Client: My target is a UPF0033 domain-containing protein from Metallosphaera: MLFMELDLTGLCCAVPQLTLYSALKKLKPGMEIRIITDDKVVLERDIIPLLSTNDMDYSVKQDQDNFVVTAFKRY

The starting binder is an antibody Fv: VH: QVQLQESGPGLVKPSQTLSLTCSFSGFSLSTEPSLFGWIRQPSGKGLEWLAYIFDEEFIIYNPSLKSRLTISKDTSKNQVSLKITSVTAADTAVYFCARIDLEGNYYWGQGTLVTVSS VL: DIQMTQSTSSLSASVGDRVTITCRASQRISKNVAWYQQKPGKAVKLLIYYASKLQSGVPSRFSGSGSGTDYTLTISSLQQEDFATYFCQQEYSLRSTFGQGTKLEIK

This is the structural model for those sequences.
Amino acid sequence: MLFMELDLTGLCCAVPQLTLYSALKKLKPGMEIRIITDDKVVLERDIIPLLSTNDMDYSVKQDQDNFVVTAFKRY
Amino acid sequence: QVQLQESGPGLVKPSQTLSLTCSFSGFSLSTEPSLFGWIRQPSGKGLEWLAYIFDEEFIIYNPSLKSRLTISKDTSKNQVSLKITSVTAADTAVYFCARIDLEGNYYWGQGTLVTVSS
Amino acid sequence: DIQMTQSTSSLSASVGDRVTITCRASQRISKNVAWYQQKPGKAVKLLIYYASKLQSGVPSRFSGSGSGTDYTLTISSLQQEDFATYFCQQEYSLRSTFGQGTKLEIK
Repeated sequence: MLFMELDLTGLCCAVPQLTLYSALKKLKPGMEIRIITDDKVVLERDIIPLLSTNDMDYSVKQDQDNFVVTAFKRY
Repeated sequence: QVQLQESGPGLVKPSQTLSLTCSFSGFSLSTEPSLFGWIRQPSGKGLEWLAYIFDEEFIIYNPSLKSRLTISKDTSKNQVSLKITSVTAADTAVYFCARIDLEGNYYWGQGTLVTVSS
Repeated sequence: DIQMTQSTSSLSASVGDRVTITCRASQRISKNVAWYQQKPGKAVKLLIYYASKLQSGVPSRFSGSGSGTDYTLTISSLQQEDFATYFCQQEYSLRSTFGQGTKLEIK
């Protein structure tokens, strides 16, 4: 119900990592974040490590050419 | 409309601390999250990044210079600063500040020349 | 450290020429390459990001390509204002690095 969505498609370099970092600082316990990227490198290098550093549970789903990551903060 | 302006001492003696300031107009550091960086270019040579800052918990230094560098933000003055300790002639360069916003736009300052000479 | 190498330090060409400038990374960087133009006494200007995407306001005669470790900037028909130094930058790591530059001079 309470969620934030980040569309990181078409972004490269430092921007996806910084955008996610900034969003995660605003995320409160019980909130869900949905993260979308069209780039497997952004998924594996930026998204997944940042979620792990923030101790978040997540799942990854591929929707056509996009990866959709759903994550939430337990505490 | 966004402008970045470097300010520095011009001339610094060896072993002293070099202090640089980047002043911003057209946006506010307190309300607009962005990555800020310092890059230098020795005369006739390539570009070397020095440090980045996003916030107090997200600072990255060039490891070859890390022990001598301090980057900081002053939101009340709308400024980002860099200090380089124990300078030598190798630190003579044009110093640029840069900003990357979360929309992916890049902004560079005009650069300020710093000469390290006795 | 990811090193970016521009093997040609200077290149001579004439207005109207097709010019290519190359850059090689010391490891695979997944198209995280930017290209910059710098004229004497001026700040750098971003031309290309993500190896091939044209920055807004940059003429379409500029293009980029490459993958893995090898990347190129191409100017399809050189104009008078294009004589400058060109740098590549890897942005795969936040500890980004630049090539040494290739100076494009009038023949």

Where is the site?

Consultant: It spans a helical face bearing Val15, Leu18, Tyr21 and Lys25, the loop from Gly10 to Cys13, and nearby Val41 and Arg45. All structures and outcomes here are computed predictions, not measurements. Binder residues are marked HC (heavy chain) or LC (light chain), and unmarked residues are the target's. Numbering is sequential along each chain.

Client: HC Phe58 rests against Leu18 and Tyr21. How does HC p.Phe58Ile look for binding?

Consultant: Poor; predicted binding deteriorates sharply. No reliable pose emerges, so I can only infer that a smaller, branched side chain cannot replace the ring.

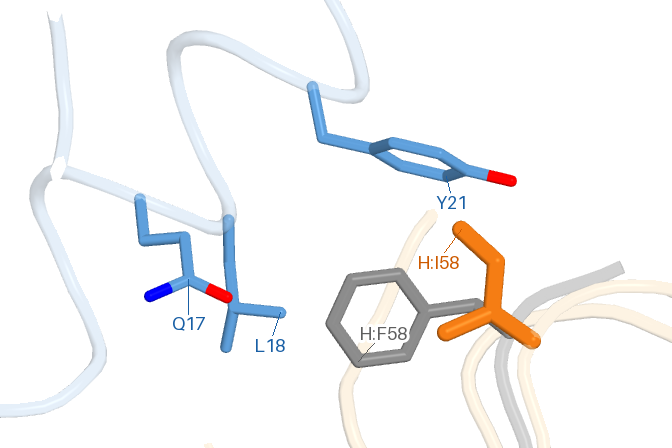
HC p.Phe58Ile is overlaid on the earlier pose near Gln17, Leu18 and Tyr21, with the old side chain gray, the new orange and target residues blue. These views use one predicted model apiece and draw its polar contacts as dashes; the text follows the consensus of the predictions, so the two can differ.

Client: LC Lys53 grazes Gly10. How does LC p.Lys53Arg compare with the best design so far?

Consultant: It outperforms that design in predicted affinity and is carried forward. Arginine hydrogen-bonds to the Gly10 backbone, probably helped by its longer reach and additional donors.

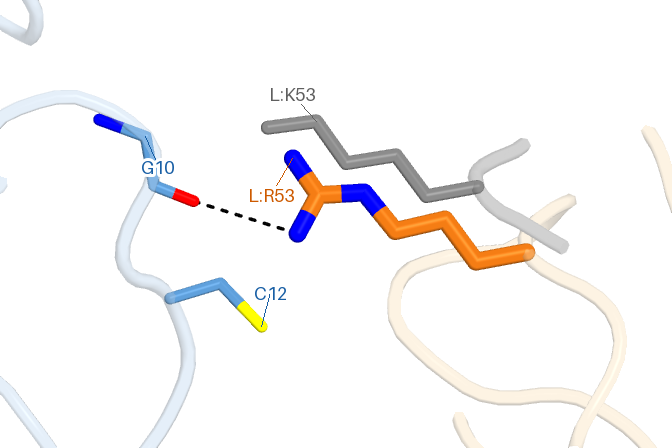
LC p.Lys53Arg is shown beside Gly10 and Cys12.

Client: HC Glu57 forms a salt bridge with Lys25, and LC Tyr50 lies against Cys12 and Cys13. Does HC p.Glu57Trp with LC p.Tyr50His improve binding?

Consultant: No, predicted binding is worse. Tryptophan gives up the salt bridge and only brushes Tyr21, while histidine keeps Cys12 but loses Cys13. Either loss could be responsible.

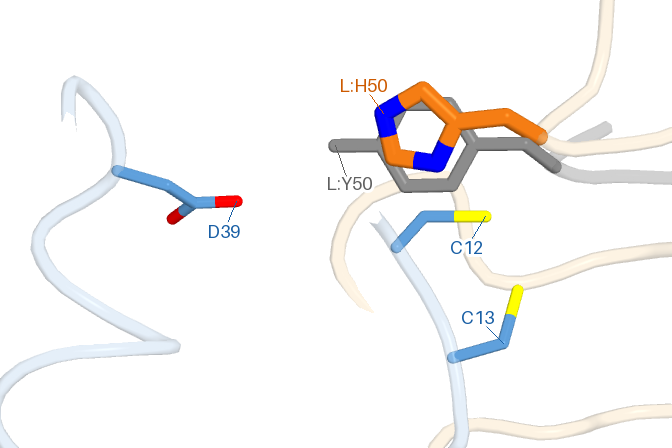
LC p.Tyr50His is shown with Cys12, Cys13 and Asp39.

Client: HC Gly104 hardly reaches Val15, and LC Asn32 hydrogen-bonds to the Cys13 backbone. How do HC p.Gly104His and LC p.Asn32Asp together alter recognition?

Consultant: Predicted recognition improves, and both are kept. Histidine meets Leu11, Cys12 and Val15 and hydrogen-bonds to the Cys12 backbone. Aspartate retains the backbone bond, presses against Cys13 and forms a salt bridge with Arg45. HC Leu102 also picks up Thr19. Filling space and pairing charges could both help, and this trial cannot separate them.

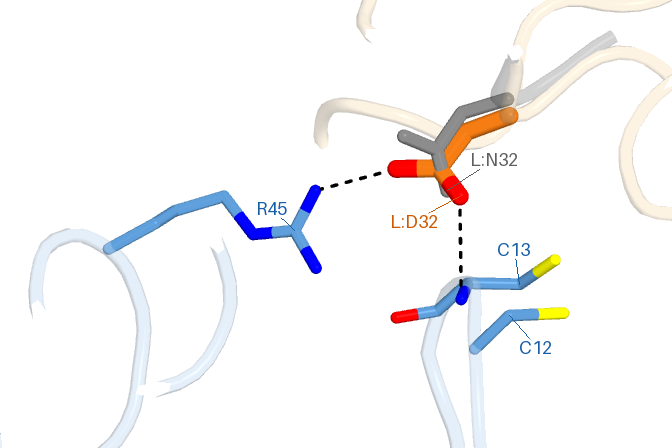
LC p.Asn32Asp is shown with Cys12, Cys13 and Arg45.

Client: HC Leu35 touches Leu18, and HC Phe58 touches Leu18 and Tyr21. I'm considering ordering HC p.Leu35Lys with HC p.Phe58Tyr. Does that bind better or worse?

Consultant: Much worse; expected binding drops steeply. Lysine only skims Ala14, Gln17 and Leu18. Tyrosine leaves Leu18, hydrogen-bonds to Gln17 and meets Tyr21 and Leu50. Contacts shift elsewhere too, with LC Asp32 losing its backbone bond. Added polarity probably suits the hydrophobic Leu18 patch poorly.

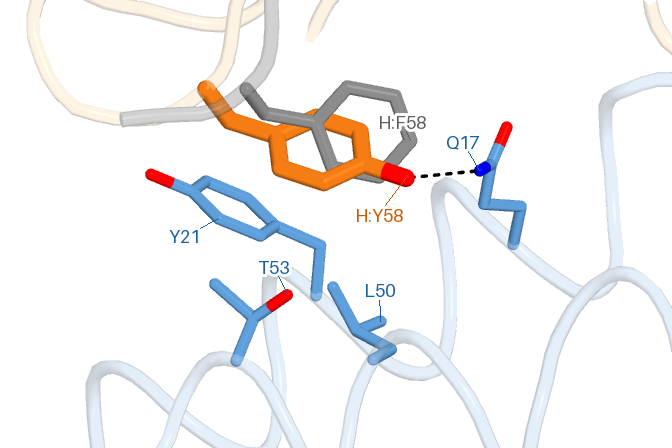
HC p.Phe58Tyr is shown near Gln17, Tyr21 and Leu50, with the old binder overlaid on the new pose.

Client: LC Ser30 touches Val41, while LC Asp32 engages Cys13 and Arg45. Is LC p.Ser30Tyr with LC p.Asp32Asn neutral?

Consultant: Yes, about neutral in the prediction, so neither is adopted. Tyrosine still touches Val41, and asparagine hydrogen-bonds to Arg45 and the Cys13 backbone. The salt bridge seems dispensable, unless the tyrosine offsets its loss.

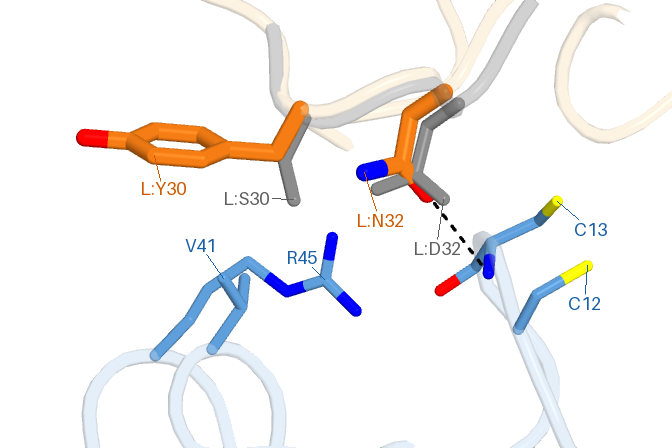
LC p.Ser30Tyr and LC p.Asp32Asn are shown with Cys13, Val41 and Arg45.

Client: HC Ile100 grazes Val15, and LC Ser93 has no lasting target contact. How does HC p.Ile100Leu with LC p.Ser93Asn look?

Consultant: Promising: predicted binding improves, and both are carried forward. Leucine settles against Val15, while asparagine makes no stable contact. Branching farther from the backbone may improve the hydrophobic fit, though neither substitution is tested alone.

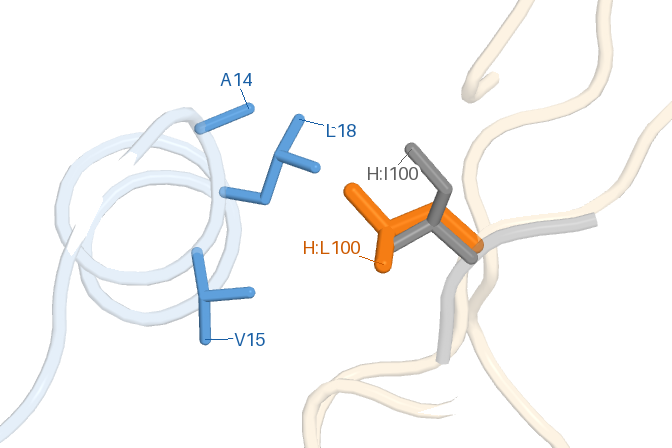
HC p.Ile100Leu is shown with Ala14, Val15 and Leu18.

Client: HC Phe58 covers Leu18 and Tyr21, and LC Tyr50 meets Cys12. How does HC p.Phe58Pro with LC p.Tyr50Val compare with the best design so far?

Consultant: It falls far short in predicted affinity. Valine keeps Cys12, but proline retains only Tyr21. HC Asp55 also lets go of Tyr21, and HC Leu102 of Thr19. Proline may distort its loop as well as removing the aromatic surface, though valine could share the blame.

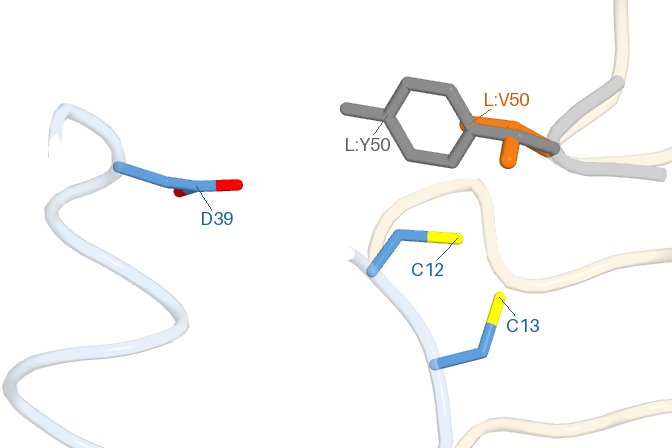
LC p.Tyr50Val is shown with Cys12, Cys13 and Asp39.

Client: LC Tyr92 lies against Arg45 and makes a backbone hydrogen bond to it. Does LC p.Tyr92Phe improve binding?

Consultant: No, it is predicted to be roughly neutral, and tyrosine stays. Phenylalanine preserves both interactions, suggesting that the hydroxyl adds little.

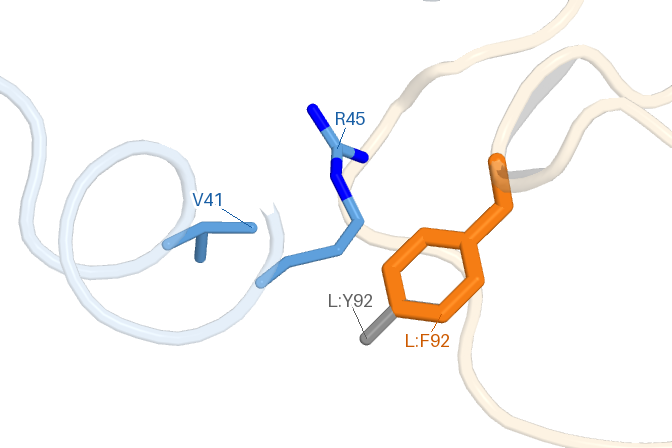
LC p.Tyr92Phe is shown with Val41 and Arg45.

Client: HC Leu35 contacts Leu18, and LC Arg53 bonds to the Gly10 backbone. How do HC p.Leu35Val and LC p.Arg53Lys together alter recognition?

Consultant: Modelled recognition worsens greatly. Lysine loses the hydrogen bond, undoing the earlier gain. Valine still touches Leu18, perhaps less snugly, but the contacts do not fully explain so large a drop.

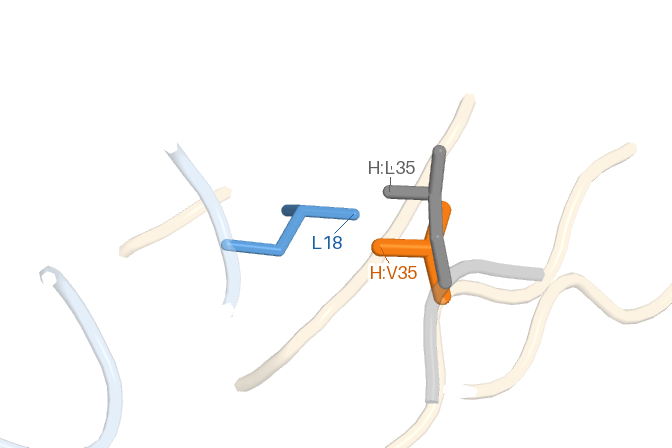
HC p.Leu35Val is shown beside Leu18.

Client: HC Phe58 sits on Leu18 and Tyr21, and LC Tyr92 on Arg45. Would HC p.Phe58Val with LC p.Tyr92Asp bind better or worse?

Consultant: Far worse, by prediction. Valine loses Leu18, and aspartate has no lasting contact despite Arg45's opposite charge. The HC Glu57 salt bridge and LC Asp32 backbone bond also disappear. Both rings probably supply packing that short side chains cannot.

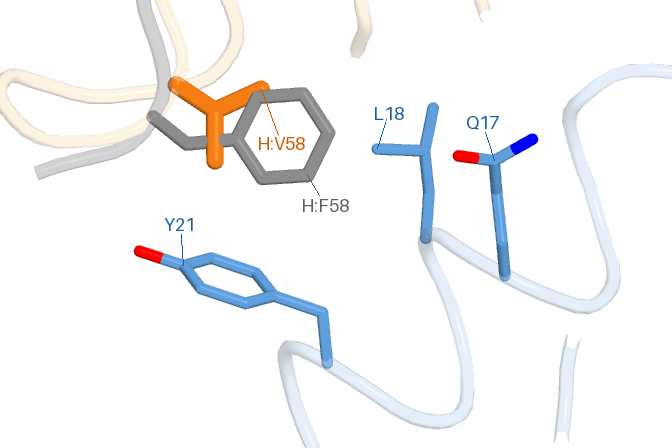
HC p.Phe58Val is shown with Gln17, Leu18 and Tyr21.

Client: HC His104 touches Cys12 and Val15 and bonds to the Cys12 backbone, while LC Tyr92 holds Arg45. Is HC p.His104Phe with LC p.Tyr92Asp neutral?

Consultant: No, it is predicted to be detrimental. Phenylalanine fits against Leu11, Cys12 and Val15, but its ring cannot supply the hydrogen bond. Aspartate only brushes Arg45, and LC Asp32 loses its backbone bond. These losses apparently outweigh new contacts, including a bond from LC Tyr50 to Asp39.

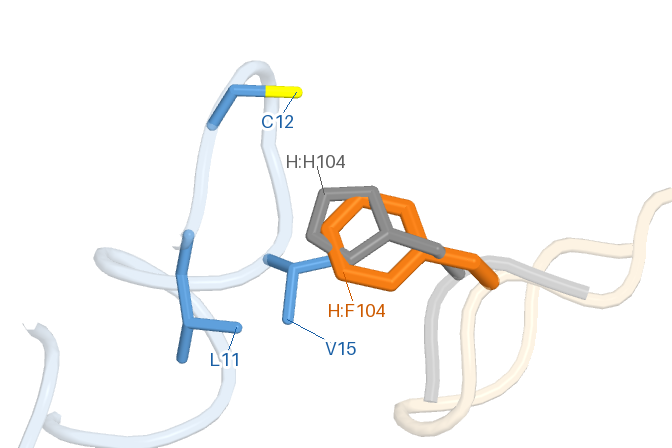
HC p.His104Phe is shown with Leu11, Cys12 and Val15.

Client: HC Asp101 skims Val15, and LC Tyr50 rests on Cys12. How does HC p.Asp101Ser with LC p.Tyr50Phe look?

Consultant: Unremarkable, with predicted binding about unchanged, and neither is kept. Both contacts persist, so neither the charge nor the tyrosine hydroxyl seems important.

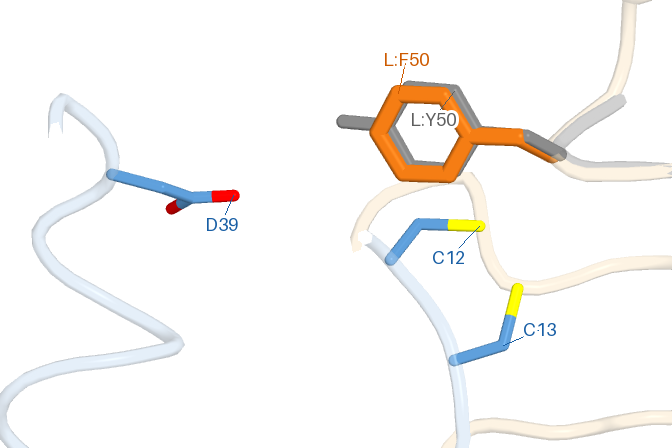
LC p.Tyr50Phe is shown with Cys12, Cys13 and Asp39.

Client: HC Phe54 covers Leu18, Tyr21 and Ser22, while HC Tyr106 grazes Cys13. How does HC p.Phe54Glu with HC p.Tyr106His compare with the best design so far?

Consultant: It falls short in computed affinity. Glutamate keeps Leu18 and Tyr21 and pairs with Lys25, but HC Glu57 loses its own bridge there. Histidine makes no stable contact. The variant likely sacrifices aromatic packing merely to exchange one salt bridge for another.

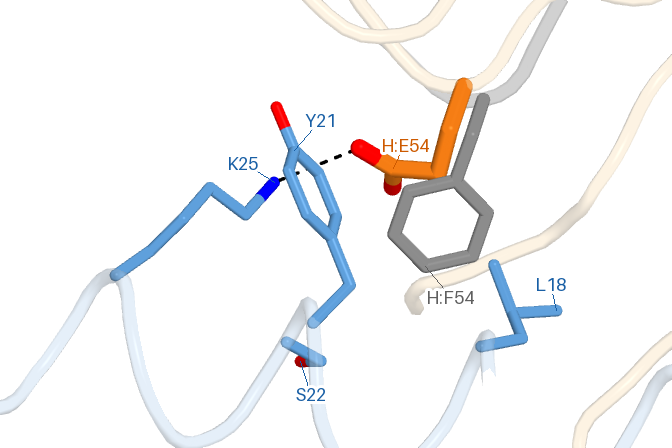
HC p.Phe54Glu is shown with Leu18, Tyr21, Ser22 and Lys25.

Client: HC Leu102 nestles against Leu18 and Thr19. Does HC p.Leu102Trp improve binding?

Consultant: No, it makes predicted binding much worse. Tryptophan only grazes Val15, while HC Leu100 loses Val15 and LC Leu94 loses Gln17. The indole is probably too bulky and displaces its neighbours.

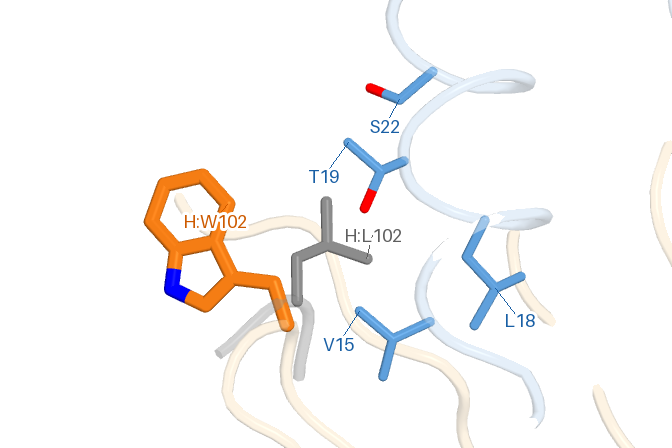
HC p.Leu102Trp is shown with Val15, Leu18, Thr19 and Ser22.

Client: LC Tyr49, in the framework, and LC Tyr50 both touch Cys12. How do LC p.Tyr49His and LC p.Tyr50Phe together alter recognition?

Consultant: Predicted recognition is essentially unchanged, so both tyrosines stay. Histidine scarcely reaches Cys12, while phenylalanine remains against it. The framework contact appears to matter little.

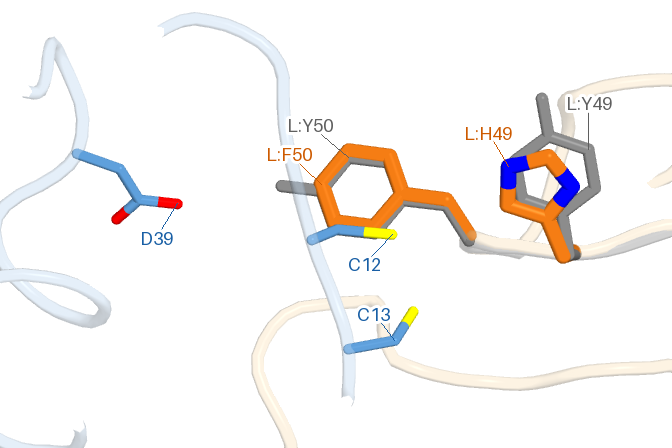
LC p.Tyr49His and LC p.Tyr50Phe are shown with Cys12, Cys13 and Asp39.

Client: HC Leu102 meets Leu18 and Thr19, and HC Tyr106 brushes Cys13. Would HC p.Leu102His with HC p.Tyr106Gly bind better or worse?

Consultant: Much worse; expected binding drops sharply. Neither new residue holds a contact, and HC Phe54, HC Leu100 and HC His104 lose packing against Ser22, Val15 and Cys12, respectively. A polar ring may fit leucine's niche badly, and glycine may loosen the loop.

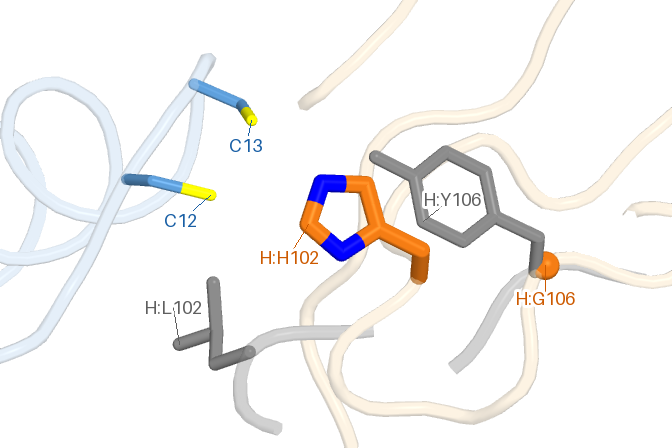
HC p.Leu102His and HC p.Tyr106Gly are shown near Cys12 and Cys13, with the old binder overlaid on the new pose.

Client: Which design is best overall?

Consultant: The one carrying HC p.Ile100Leu, HC p.Gly104His, LC p.Asn32Asp, LC p.Lys53Arg and LC p.Ser93Asn. It is predicted to bind far better than the start, with a confidently modelled interface: VH: QVQLQESGPGLVKPSQTLSLTCSFSGFSLSTEPSLFGWIRQPSGKGLEWLAYIFDEEFIIYNPSLKSRLTISKDTSKNQVSLKITSVTAADTAVYFCARLDLEHNYYWGQGTLVTVSS VL: DIQMTQSTSSLSASVGDRVTITCRASQRISKDVAWYQQKPGKAVKLLIYYASRLQSGVPSRFSGSGSGTDYTLTISSLQQEDFATYFCQQEYNLRSTFGQGTKLEIK

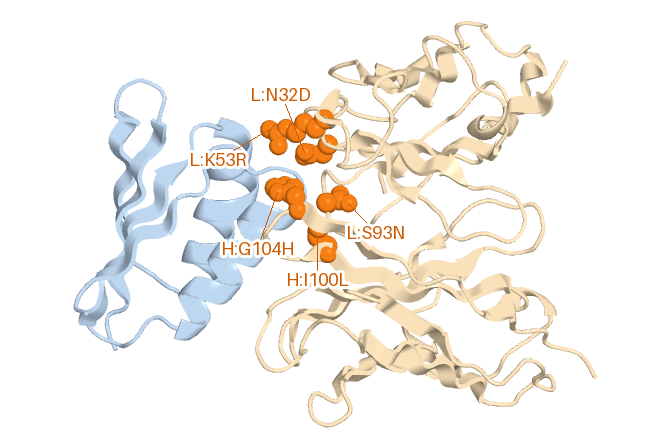
The whole final complex shows the target in pale blue and the binder in pale orange, with substituted side chains as orange spheres.

Client: What does this target want from a binder?

Consultant: The predictions favor fitted hydrophobic side chains along the helix: HC Phe54 and HC Phe58 over Leu18 and Tyr21, HC Leu35 and HC Leu102 against Leu18, and probably HC Leu100 against Val15. Acidic HC Asp55 and HC Glu57 complement Lys25. At the target's loop, they favor side chains that hydrogen-bond to the backbone: LC Arg53 most clearly, alongside HC His104 and aspartate or asparagine at LC 32. Against Arg45, either tyrosine or phenylalanine serves at LC 92.

They disfavor replacing HC Phe58 or HC Leu102. Paired substitutions also caution against charge beside Leu18, aspartate at LC 92, and giving up the hydrogen bonds to the loop's backbone.